# Editing an antibody against a helix-turn-helix regulator

The target is a helix-turn-helix transcriptional regulator from Megasphaera, or possibly one domain of it. The site lies toward its C-terminus, on helices, loops and a largely hydrophobic tail.

Target: MTYSISQARKLRDKRQKDMADYLHIHVQTYRKIEKNPELATIKQAKMISEYLNMPYDNINFNFFNL

Starting antibody Fv: VH: QVQLQESGPGLVKPSETLSLTCTVSGGSISSSFTSWGWIRQPPGKGLEWIGSIFNSRNTYYNPSLKSRVTISVDTSKNQFSLKMNSMTAADTAVYYCARTDLEYDDVPIGYVAHTFAYWGQGTLVTVSS VL: QSALTQPPSVSGAPGQRVAISCTGSSAIFGSSSGIHWYQQLPRTAPKLLIYGNSNRPSGVPDRFSGSQSGTSASLVITGLQPEDEADYFCQSVDRSLRTLVFGTGTKVTVL

Predicted structure:
Amino acid sequence: MTYSISQARKLRDKRQKDMADYLHIHVQTYRKIEKNPELATIKQAKMISEYLNMPYDNINFNFFNL
Amino acid sequence: QVQLQESGPGLVKPSETLSLTCTVSGGSISSSFTSWGWIRQPPGKGLEWIGSIFNSRNTYYNPSLKSRVTISVDTSKNQFSLKMNSMTAADTAVYYCARTDLEYDDVPIGYVAHTFAYWGQGTLVTVSS
Amino acid sequence: QSALTQPPSVSGAPGQRVAISCTGSSAIFGSSSGIHWYQQLPRTAPKLLIYGNSNRPSGVPDRFSGSQSGTSASLVITGLQPEDEADYFCQSVDRSLRTLVFGTGTKVTVL
């Protein structure tokens, strides 16, 4: 089962600001990534997985959004 | 370094099923953030994407071919495979397997997810009676 | 038509500049994938040359450059060398057809 970034964040009881702080980006930039995951870098995707303690295979980053 | 090698029959009769295997060495088929694709090229013509498998789980196919194509993975053999049913003369082509390169981790995912950085040498498949 | 269209051929003398266009629909150029370019030397597999409009993979000489504007992309080769004689293909995503699309291909001839 895969979670959206938003679902994964909520499952770990994190605010959008917590995510942005961990990624060292502005909260508005994080919100854009949450809405359109293709804007994330691979490094940011790995950091999201690390921060949420969730395998990145279980988070949908829309790599093949066809 | 990662190497890909296509294997399978060079000759297929009309209406029969093509089966090709891509053997991966120097890396794992199960690598995260990696997709593995099949692309074909009729002699003297352009490239056509057939389909890809992402993260050894999710398959995506060219809609024009989807009804007769299956891509699968055998992680124990470090291989992925192409089956294409109902072959015709129009399917005569060099078939390539290929992999994305997602080592460029400081660019947006969208810029790299649908690229093919590593290619096999290709195998000619002729459809003839 | 969602195809990526390229001129069939271009030519230049050694040391000159050549440019290859790649044009298509807004469904292709509006995607977040960007335009990618491949070089195919005779009787070899394609090689990734440019990704995401303008990024060069490690090992690709800086005389190859890519750009995109509107529904058109361009690959420019400066300082043309005999070994650049090859077929060149652009590639991207067509979000409308939900497929990957390769361009029609351009043969570069070095005179």
């Amino acid at each position: 089962m895969t979670y959206s970034i938003s679902q994964a964040r909520k499952l770990r009881d994190k605010r959008q600001k917590d995510m942005a702080d961990y990624l060292h980006i502005h909260v508005q930039t994080y919100r854009k990534i949450e809405k359109n995951p293709e804007l994330a870098t691979i490094k940011q995707a790995k950091m999201i997985s690390e921060y949420l303690n969730m395998p990145y295979d279980n988070i949908n980053f829309n790599f093949f959004n066809l | 370094q990662v190497q890909l090698q296509e294997s399978g029959p060079g000759l297929v009769k009309p209406s029969e099923t093509l089966s090709l295997t891509c053997t991966v060495s120097g890396g794992s088929i199960s690598s995260s953030f990696t997709s593995w694709g099949w692309i074909r090229q009729p002699p003297g013509k352009g490239l056509e994407w057939i389909g890809s498998i992402f993260n050894s789980r999710n398959t995506y196919y060219n809609p024009s071919l989807k009804s007769r194509v299956t891509i699968s993975v055998d992680t124990s053999k470090n291989q992925f495979s192409l089956k294409m049913n109902s072959m015709t003369a129009a399917d005569t082509a060099v078939y390539y397997c290929a992999r994305t390169d997602l080592e460029y981790d400081d660019v947006p995912i969208g810029y790299v997810a649908h690229t093919f950085a590593y290619w096999g040498q290709g195998t000619l498949v002729t459809v003839s009676s | 038509q969602s195809a990526l269209t390229q001129p069939p051929s271009v030519s230049g003398a050694p040391g000159q500049r050549v440019a290859i266009s790649c044009t298509g629909s807004s469904a292709i150029f509006g995607s977040s994938s960007g335009i990618h370019w491949y070089q195919q030397l005779p009787r070899t597999a394609p090689k990734l040359l440019i990704y995401g409009n303008s990024n060069r993979p490690s090992g690709v000489p800086d005389r190859f450059s890519g750009s995109q504007s509107g529904t058109s992309a361009s690959l420019v080769i400066t300082g043309l060398q005999p070994e650049d004689e090859a077929d060149y293909f652009c590639q991207s995503v067509d979000r409308s057809l939900r497929t990957l699309v390769f361009g029609t291909g351009t043969k570069v001839t070095v005179l």

All structures and binding changes here are computed, not measured. Numbering is sequential along each chain. Every candidate is built on and compared with the reference, the best design so far.

## Heavy-chain F54W

F54, in CDR-H2, packs against target F63 and F64. What does a larger ring do?

Prediction: No appreciable change is expected. Tryptophan meets the same phenylalanines, suggesting that either ring suits them. The reference stays.

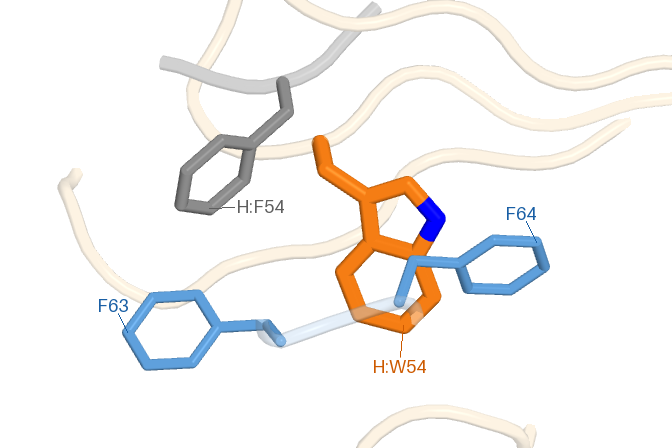
Heavy-chain F54W beside target F63 and F64, with the old side chain gray, the new one orange and target residues blue. Only one of the repeated predictions is pictured each time, with dashes for its possible hydrogen bonds; the text counts only contacts that most of the models share.

## Heavy-chain S32G

S32, in CDR-H1, rests against target Y56 and hydrogen-bonds to it. How does glycine compare?

Prediction: Binding is expected to hold steady. Glycine only grazes Y56, so the serine's contact seems dispensable. The reference stays.

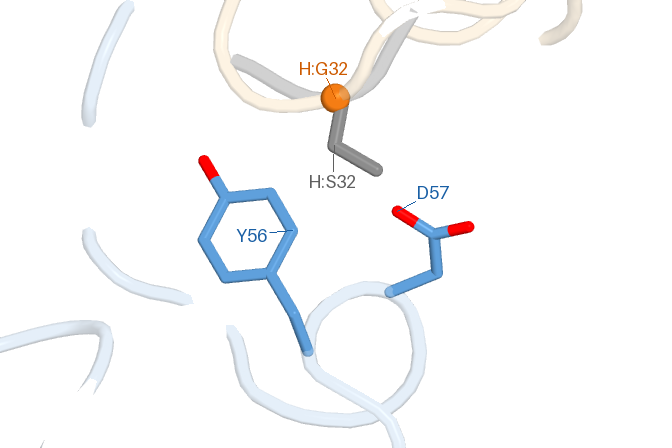
Heavy-chain S32G with target Y56 and D57.

## Heavy-chain F33I and V107I

F33, in CDR-H1, touches target I42, A45, K46, Y56 and F63. V107, in CDR-H3, skims target A40, T41 and I42. What follows from isoleucine at both?

Prediction: The pair is expected to make little difference, and is not kept. I33 retains I42 and Y56, while I107 remains peripheral. A new salt bridge from heavy-chain D105 to target K46 may offset the lost packing.

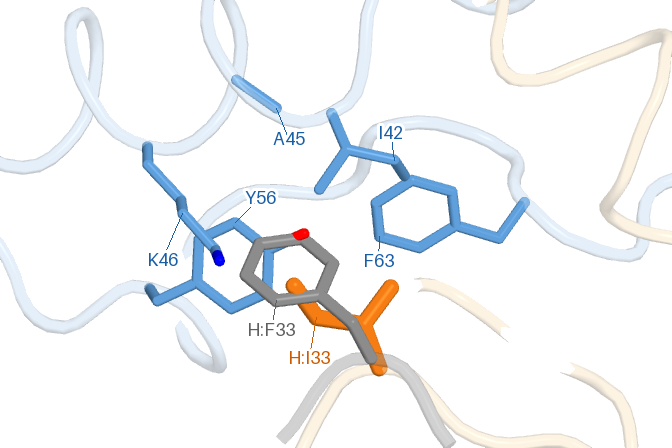
Heavy-chain F33I with target I42, A45, K46, Y56 and F63.

## Heavy-chain L102F and P108I

In CDR-H3, L102 hardly reaches target I42, and P108 brushes target E38 through T41. How do bulkier hydrophobic residues fare?

Prediction: They are expected to help, and this candidate becomes the reference. F102 packs against I42, and I108 against L39 and A40. Burying more nonpolar surface probably explains the gain, though neither edit can be credited alone.

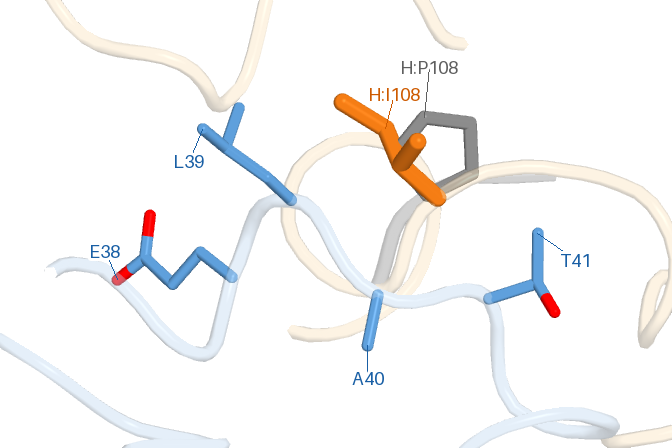
Heavy-chain P108I with target E38, L39, A40 and T41.

## Heavy-chain Y60T

Y60, in CDR-H2, lies against target F64. What happens with a small polar replacement?

Prediction: Threonine is expected to help and is carried forward. It still touches F64, while heavy-chain W49 and light-chain L100 no longer do. These contacts do not explain the gain.

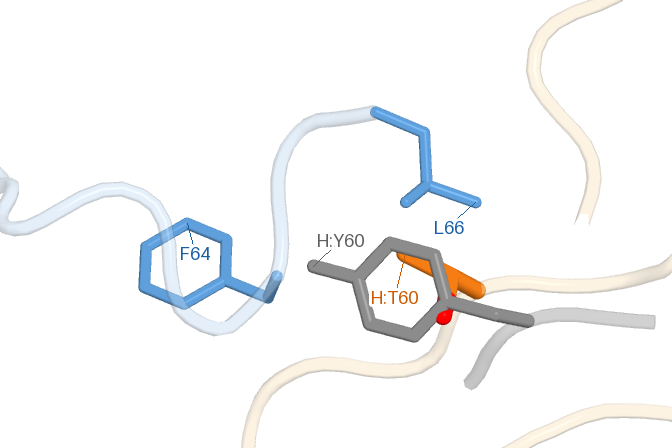
Heavy-chain Y60T with target F64 and L66.

## Heavy-chain N58Q and I108L

N58, in CDR-H2, contacts target F64, and I108 covers target L39 and A40. What do two conservative edits do?

Prediction: They are expected to hurt badly, so the reference stays. Q58 leaves F64 and merely grazes target N60 and N65, while L108 has no stable contact. Side-chain length and branching may matter even when chemistry is preserved.

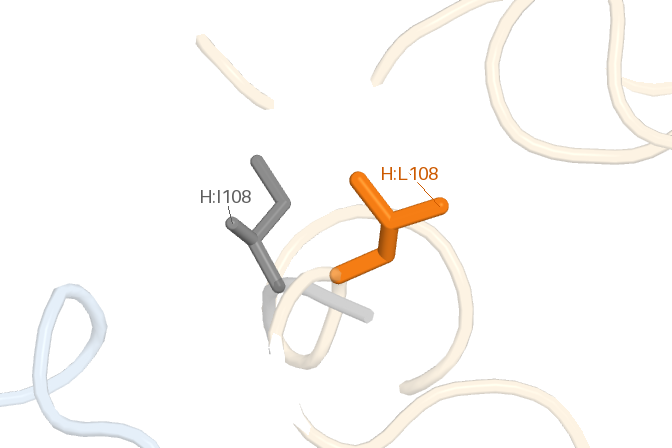
Heavy-chain I108L, with the old binder overlaid on the new pose and no target residue near enough to draw.

## Heavy-chain F54M

In the reference, F54 touches target Y56, F63 and F64. How does a flexible hydrophobic chain compare?

Prediction: Methionine is expected to hurt and is dropped. It keeps F63 and F64 but loses Y56. Since tryptophan is tolerated, this aromatic patch seems to prefer a rigid ring.

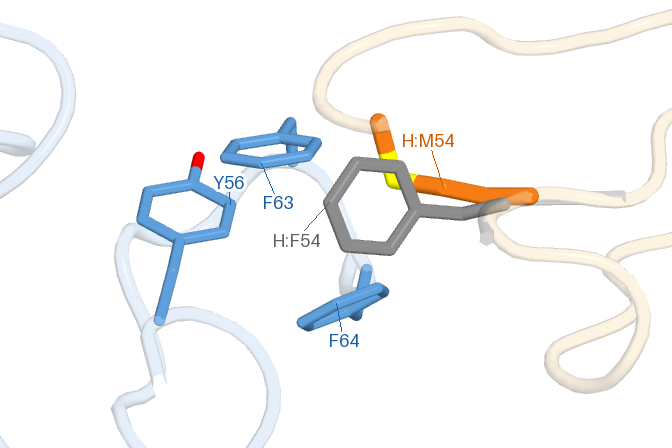
Heavy-chain F54M with target Y56, F63 and F64.

## Heavy-chain D105S

D105, in CDR-H3, packs against target I42 and K43 and forms a backbone hydrogen bond with K43. What does serine change?

Prediction: This edit is expected to hurt, leaving the reference in place. S105 bonds backbone to backbone with both residues but no longer packs against them. Serine may simply be too short.

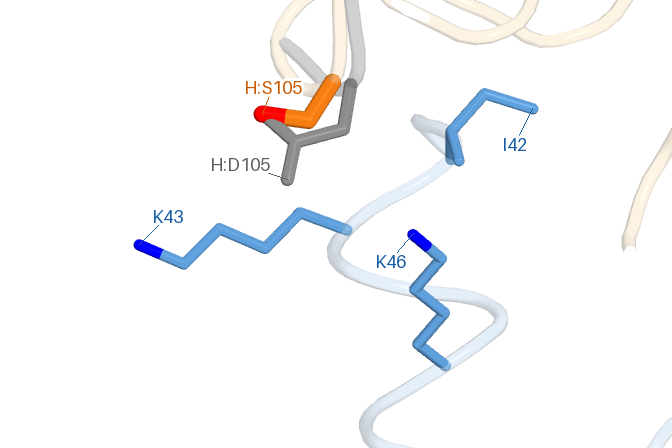
Heavy-chain D105S with target I42, K43 and K46.

## Heavy-chain S35W

S35, in CDR-H1, makes only glancing contact with target F63. What is the effect of tryptophan?

Prediction: It is expected to hurt and is not kept. W35 packs against F63 and hydrogen-bonds to its backbone, so the contacts do not account for the loss. Crowding within the antibody is one possibility.

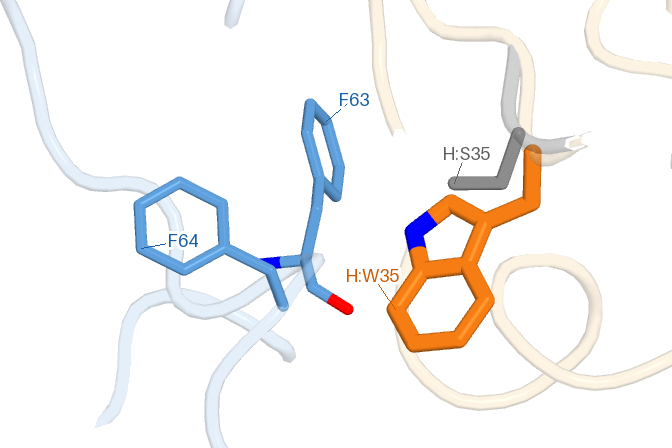
Heavy-chain S35W with target F63 and F64.

## Heavy-chain F33L and E103S

F33 spans target I42, A45, K46, Y56 and F63, whereas E103, in CDR-H3, has no lasting contact. What happens when both shrink?

Prediction: Together they are expected to help, giving a new reference. L33 keeps Y56 and F63, S103 stays clear of the target, and heavy-chain F102 gains packing against I42 and F63. Leucine may make room for that ring, but E103S could also contribute.

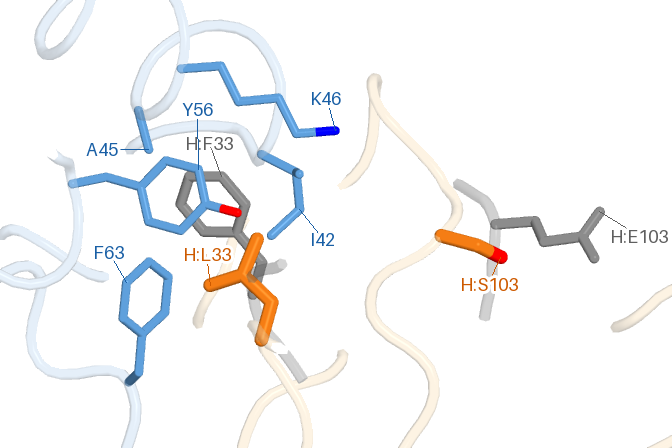
Heavy-chain F33L and E103S with target I42, A45, K46, Y56 and F63.

## Heavy-chain D105N and light-chain S32Y

D105 now packs against target K43, bonds to the I42 and K43 backbone, and forms a salt bridge with K46. Light-chain S32, in CDR-L1, hydrogen-bonds to target E38. How does this pair fare?

Prediction: The expected effect is neutral, and the reference stays. N105 keeps its K43 contacts and hydrogen-bonds to K46, while Y32 lies against target N36, E38 and L39. Unless the edits cancel, size may matter more than charge at 105.

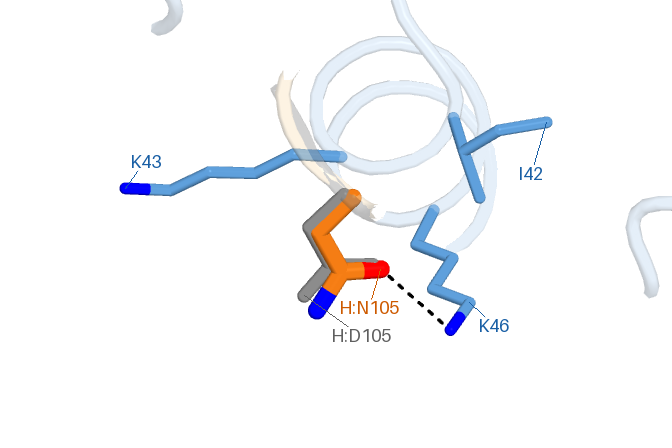
Heavy-chain D105N with target I42, K43 and K46.

## Heavy-chain G110A and light-chain R95Y

G110, in CDR-H3, bonds backbone to backbone with target E38, which R95, in CDR-L3, scarcely touches. What do alanine and tyrosine bring?

Prediction: The combination is expected to hurt and is set aside. A110 keeps the bond and presses against E38. Y95 meets target L66, while light-chain V93 loses it. Either new side chain could be crowding its surroundings.

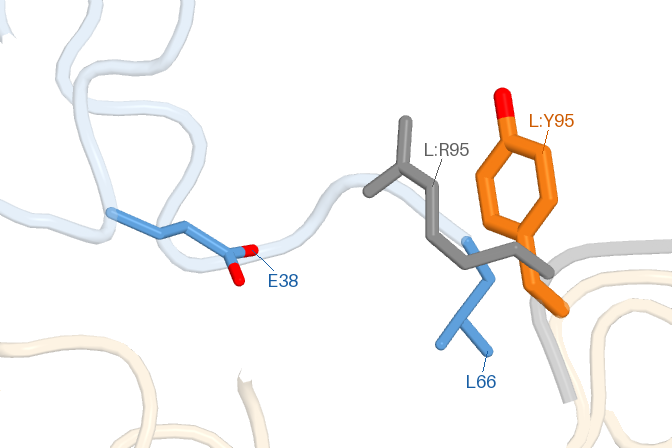
Light-chain R95Y with target E38 and L66.

## Heavy-chain L33F and I108P

L33 contacts target Y56 and F63, and I108 contacts target L39 and A40. What does restoring the starting residues do?

Prediction: It is expected to hurt greatly, so the reference stands. F33 adds contact with target I42 and K46, but P108 loses A40. Heavy-chain D105 and V107 lose their backbone bonds to I42, and the K46 salt bridge disappears. CDR-H3 probably sits less well.

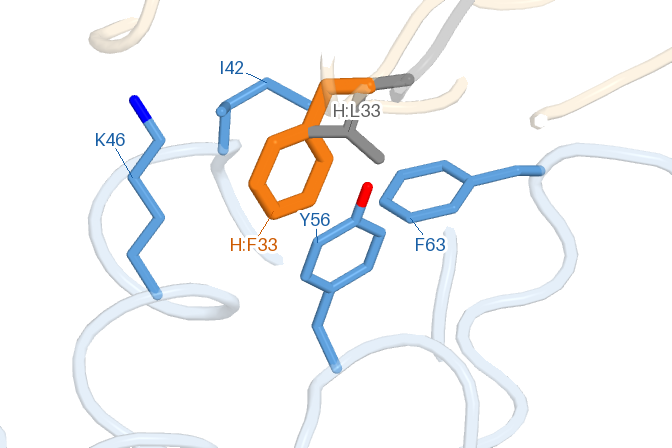
Heavy-chain L33F with target I42, K46, Y56 and F63.

## Heavy-chain A113I

A113, in CDR-H3, just brushes target F63. How is a larger side chain received?

Prediction: Isoleucine is expected to hurt and is dropped. It meets polar target N62, while heavy-chain L33 loses F63 and heavy-chain W49 loses target L66. The bulk may displace the tail.

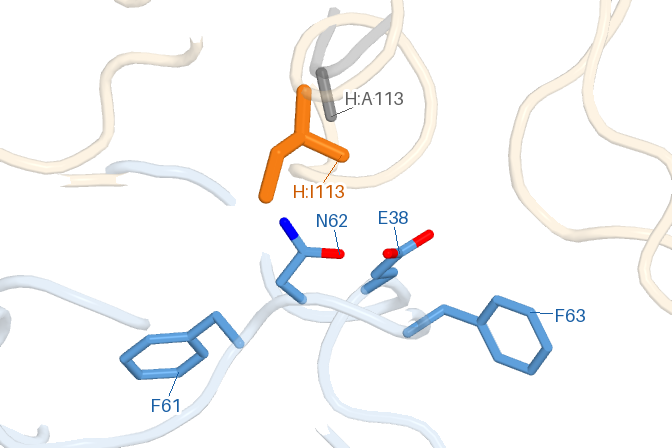
Heavy-chain A113I with target E38, F61, N62 and F63.

## Heavy-chain F54K and I108P

F54 rests on target F63 and F64, and I108 on target L39 and A40. What do lysine and proline do here?

Prediction: These edits are expected to hurt, and neither is kept. K54 turns to target L66, packing against it and bonding to its backbone, while P108 only skims the target. Lost hydrophobic packing at either position could be responsible.

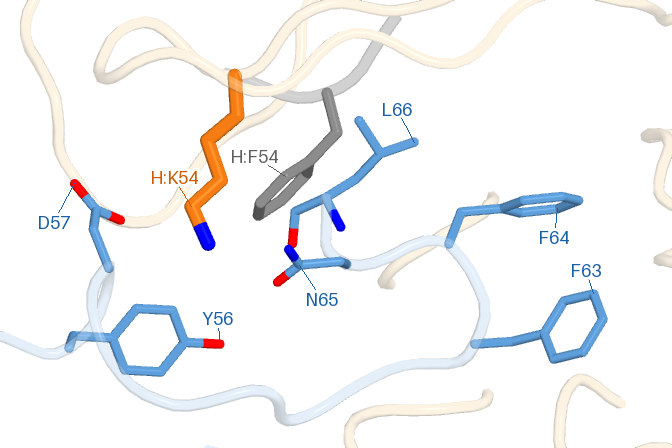
Heavy-chain F54K with target Y56, D57 and F63 through L66.

## Heavy-chain G110S and light-chain R98L

G110 shares a backbone bond with target E38, and R98, in CDR-L3, lies against target L66. How do serine and leucine compare?

Prediction: The pair is expected to hurt, and the reference stays. S110 keeps the bond and contacts E38 more closely, while L98 nearly loses L66. Crowding at 110 or shorter reach at 98 could explain it.

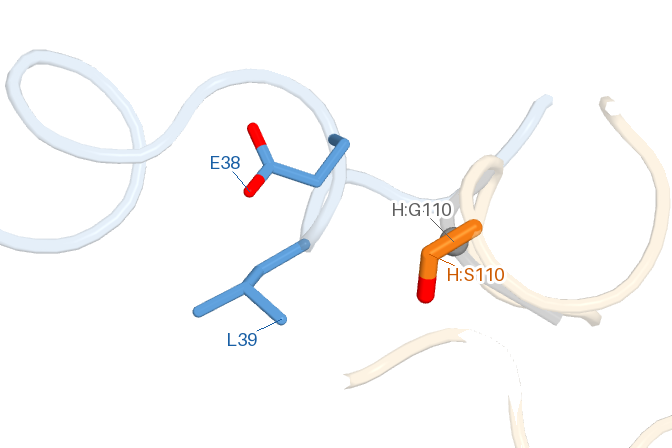
Heavy-chain G110S with target E38 and L39.

## What this target wants

The best design carries heavy-chain F33L, Y60T, L102F, E103S and P108I. It is predicted to bind far better than the start, with a confidently modelled interface.

Final design: VH: QVQLQESGPGLVKPSETLSLTCTVSGGSISSSLTSWGWIRQPPGKGLEWIGSIFNSRNTTYNPSLKSRVTISVDTSKNQFSLKMNSMTAADTAVYYCARTDFSYDDVIIGYVAHTFAYWGQGTLVTVSS VL: QSALTQPPSVSGAPGQRVAISCTGSSAIFGSSSGIHWYQQLPRTAPKLLIYGNSNRPSGVPDRFSGSQSGTSASLVITGLQPEDEADYFCQSVDRSLRTLVFGTGTKVTVL

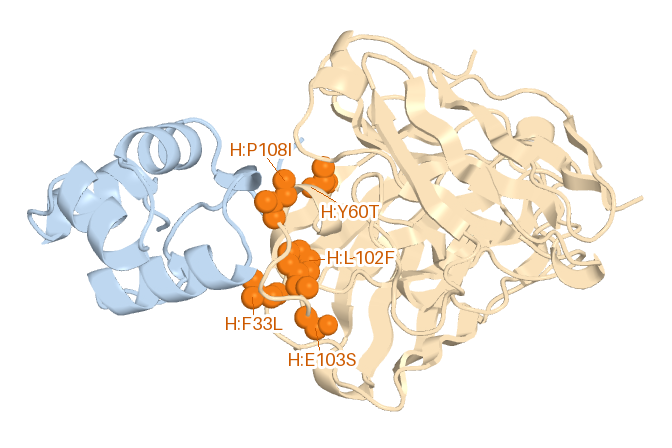
The final complex, with the target pale blue, the binder pale orange and side chains that differ from the start as orange spheres.

The predictions favor hydrophobic packing supported by backbone hydrogen bonds between CDR-H3 and target E38, A40, I42 and K43. On the heavy chain, they favor an aromatic ring at 54 against target F63 and F64, and threonine at 60, which in the final model bonds to the F64 backbone and touches L66. Aspartate, or perhaps asparagine, suits 105 beside target K43 and K46.

With less certainty, because these edits come in pairs, they favor heavy-chain leucine at 33 against target Y56 and F63, phenylalanine at 102 against I42 and F63, and isoleucine at 108 against L39 and A40. The same caution applies to keeping heavy-chain N58 and G110, and light-chain R98 beside target L66.

They disfavor bulk at heavy-chain 35 and 113, flexible chains at 54, serine at 105, and probably proline or leucine at 108. Added contact alone does not assure better predicted binding.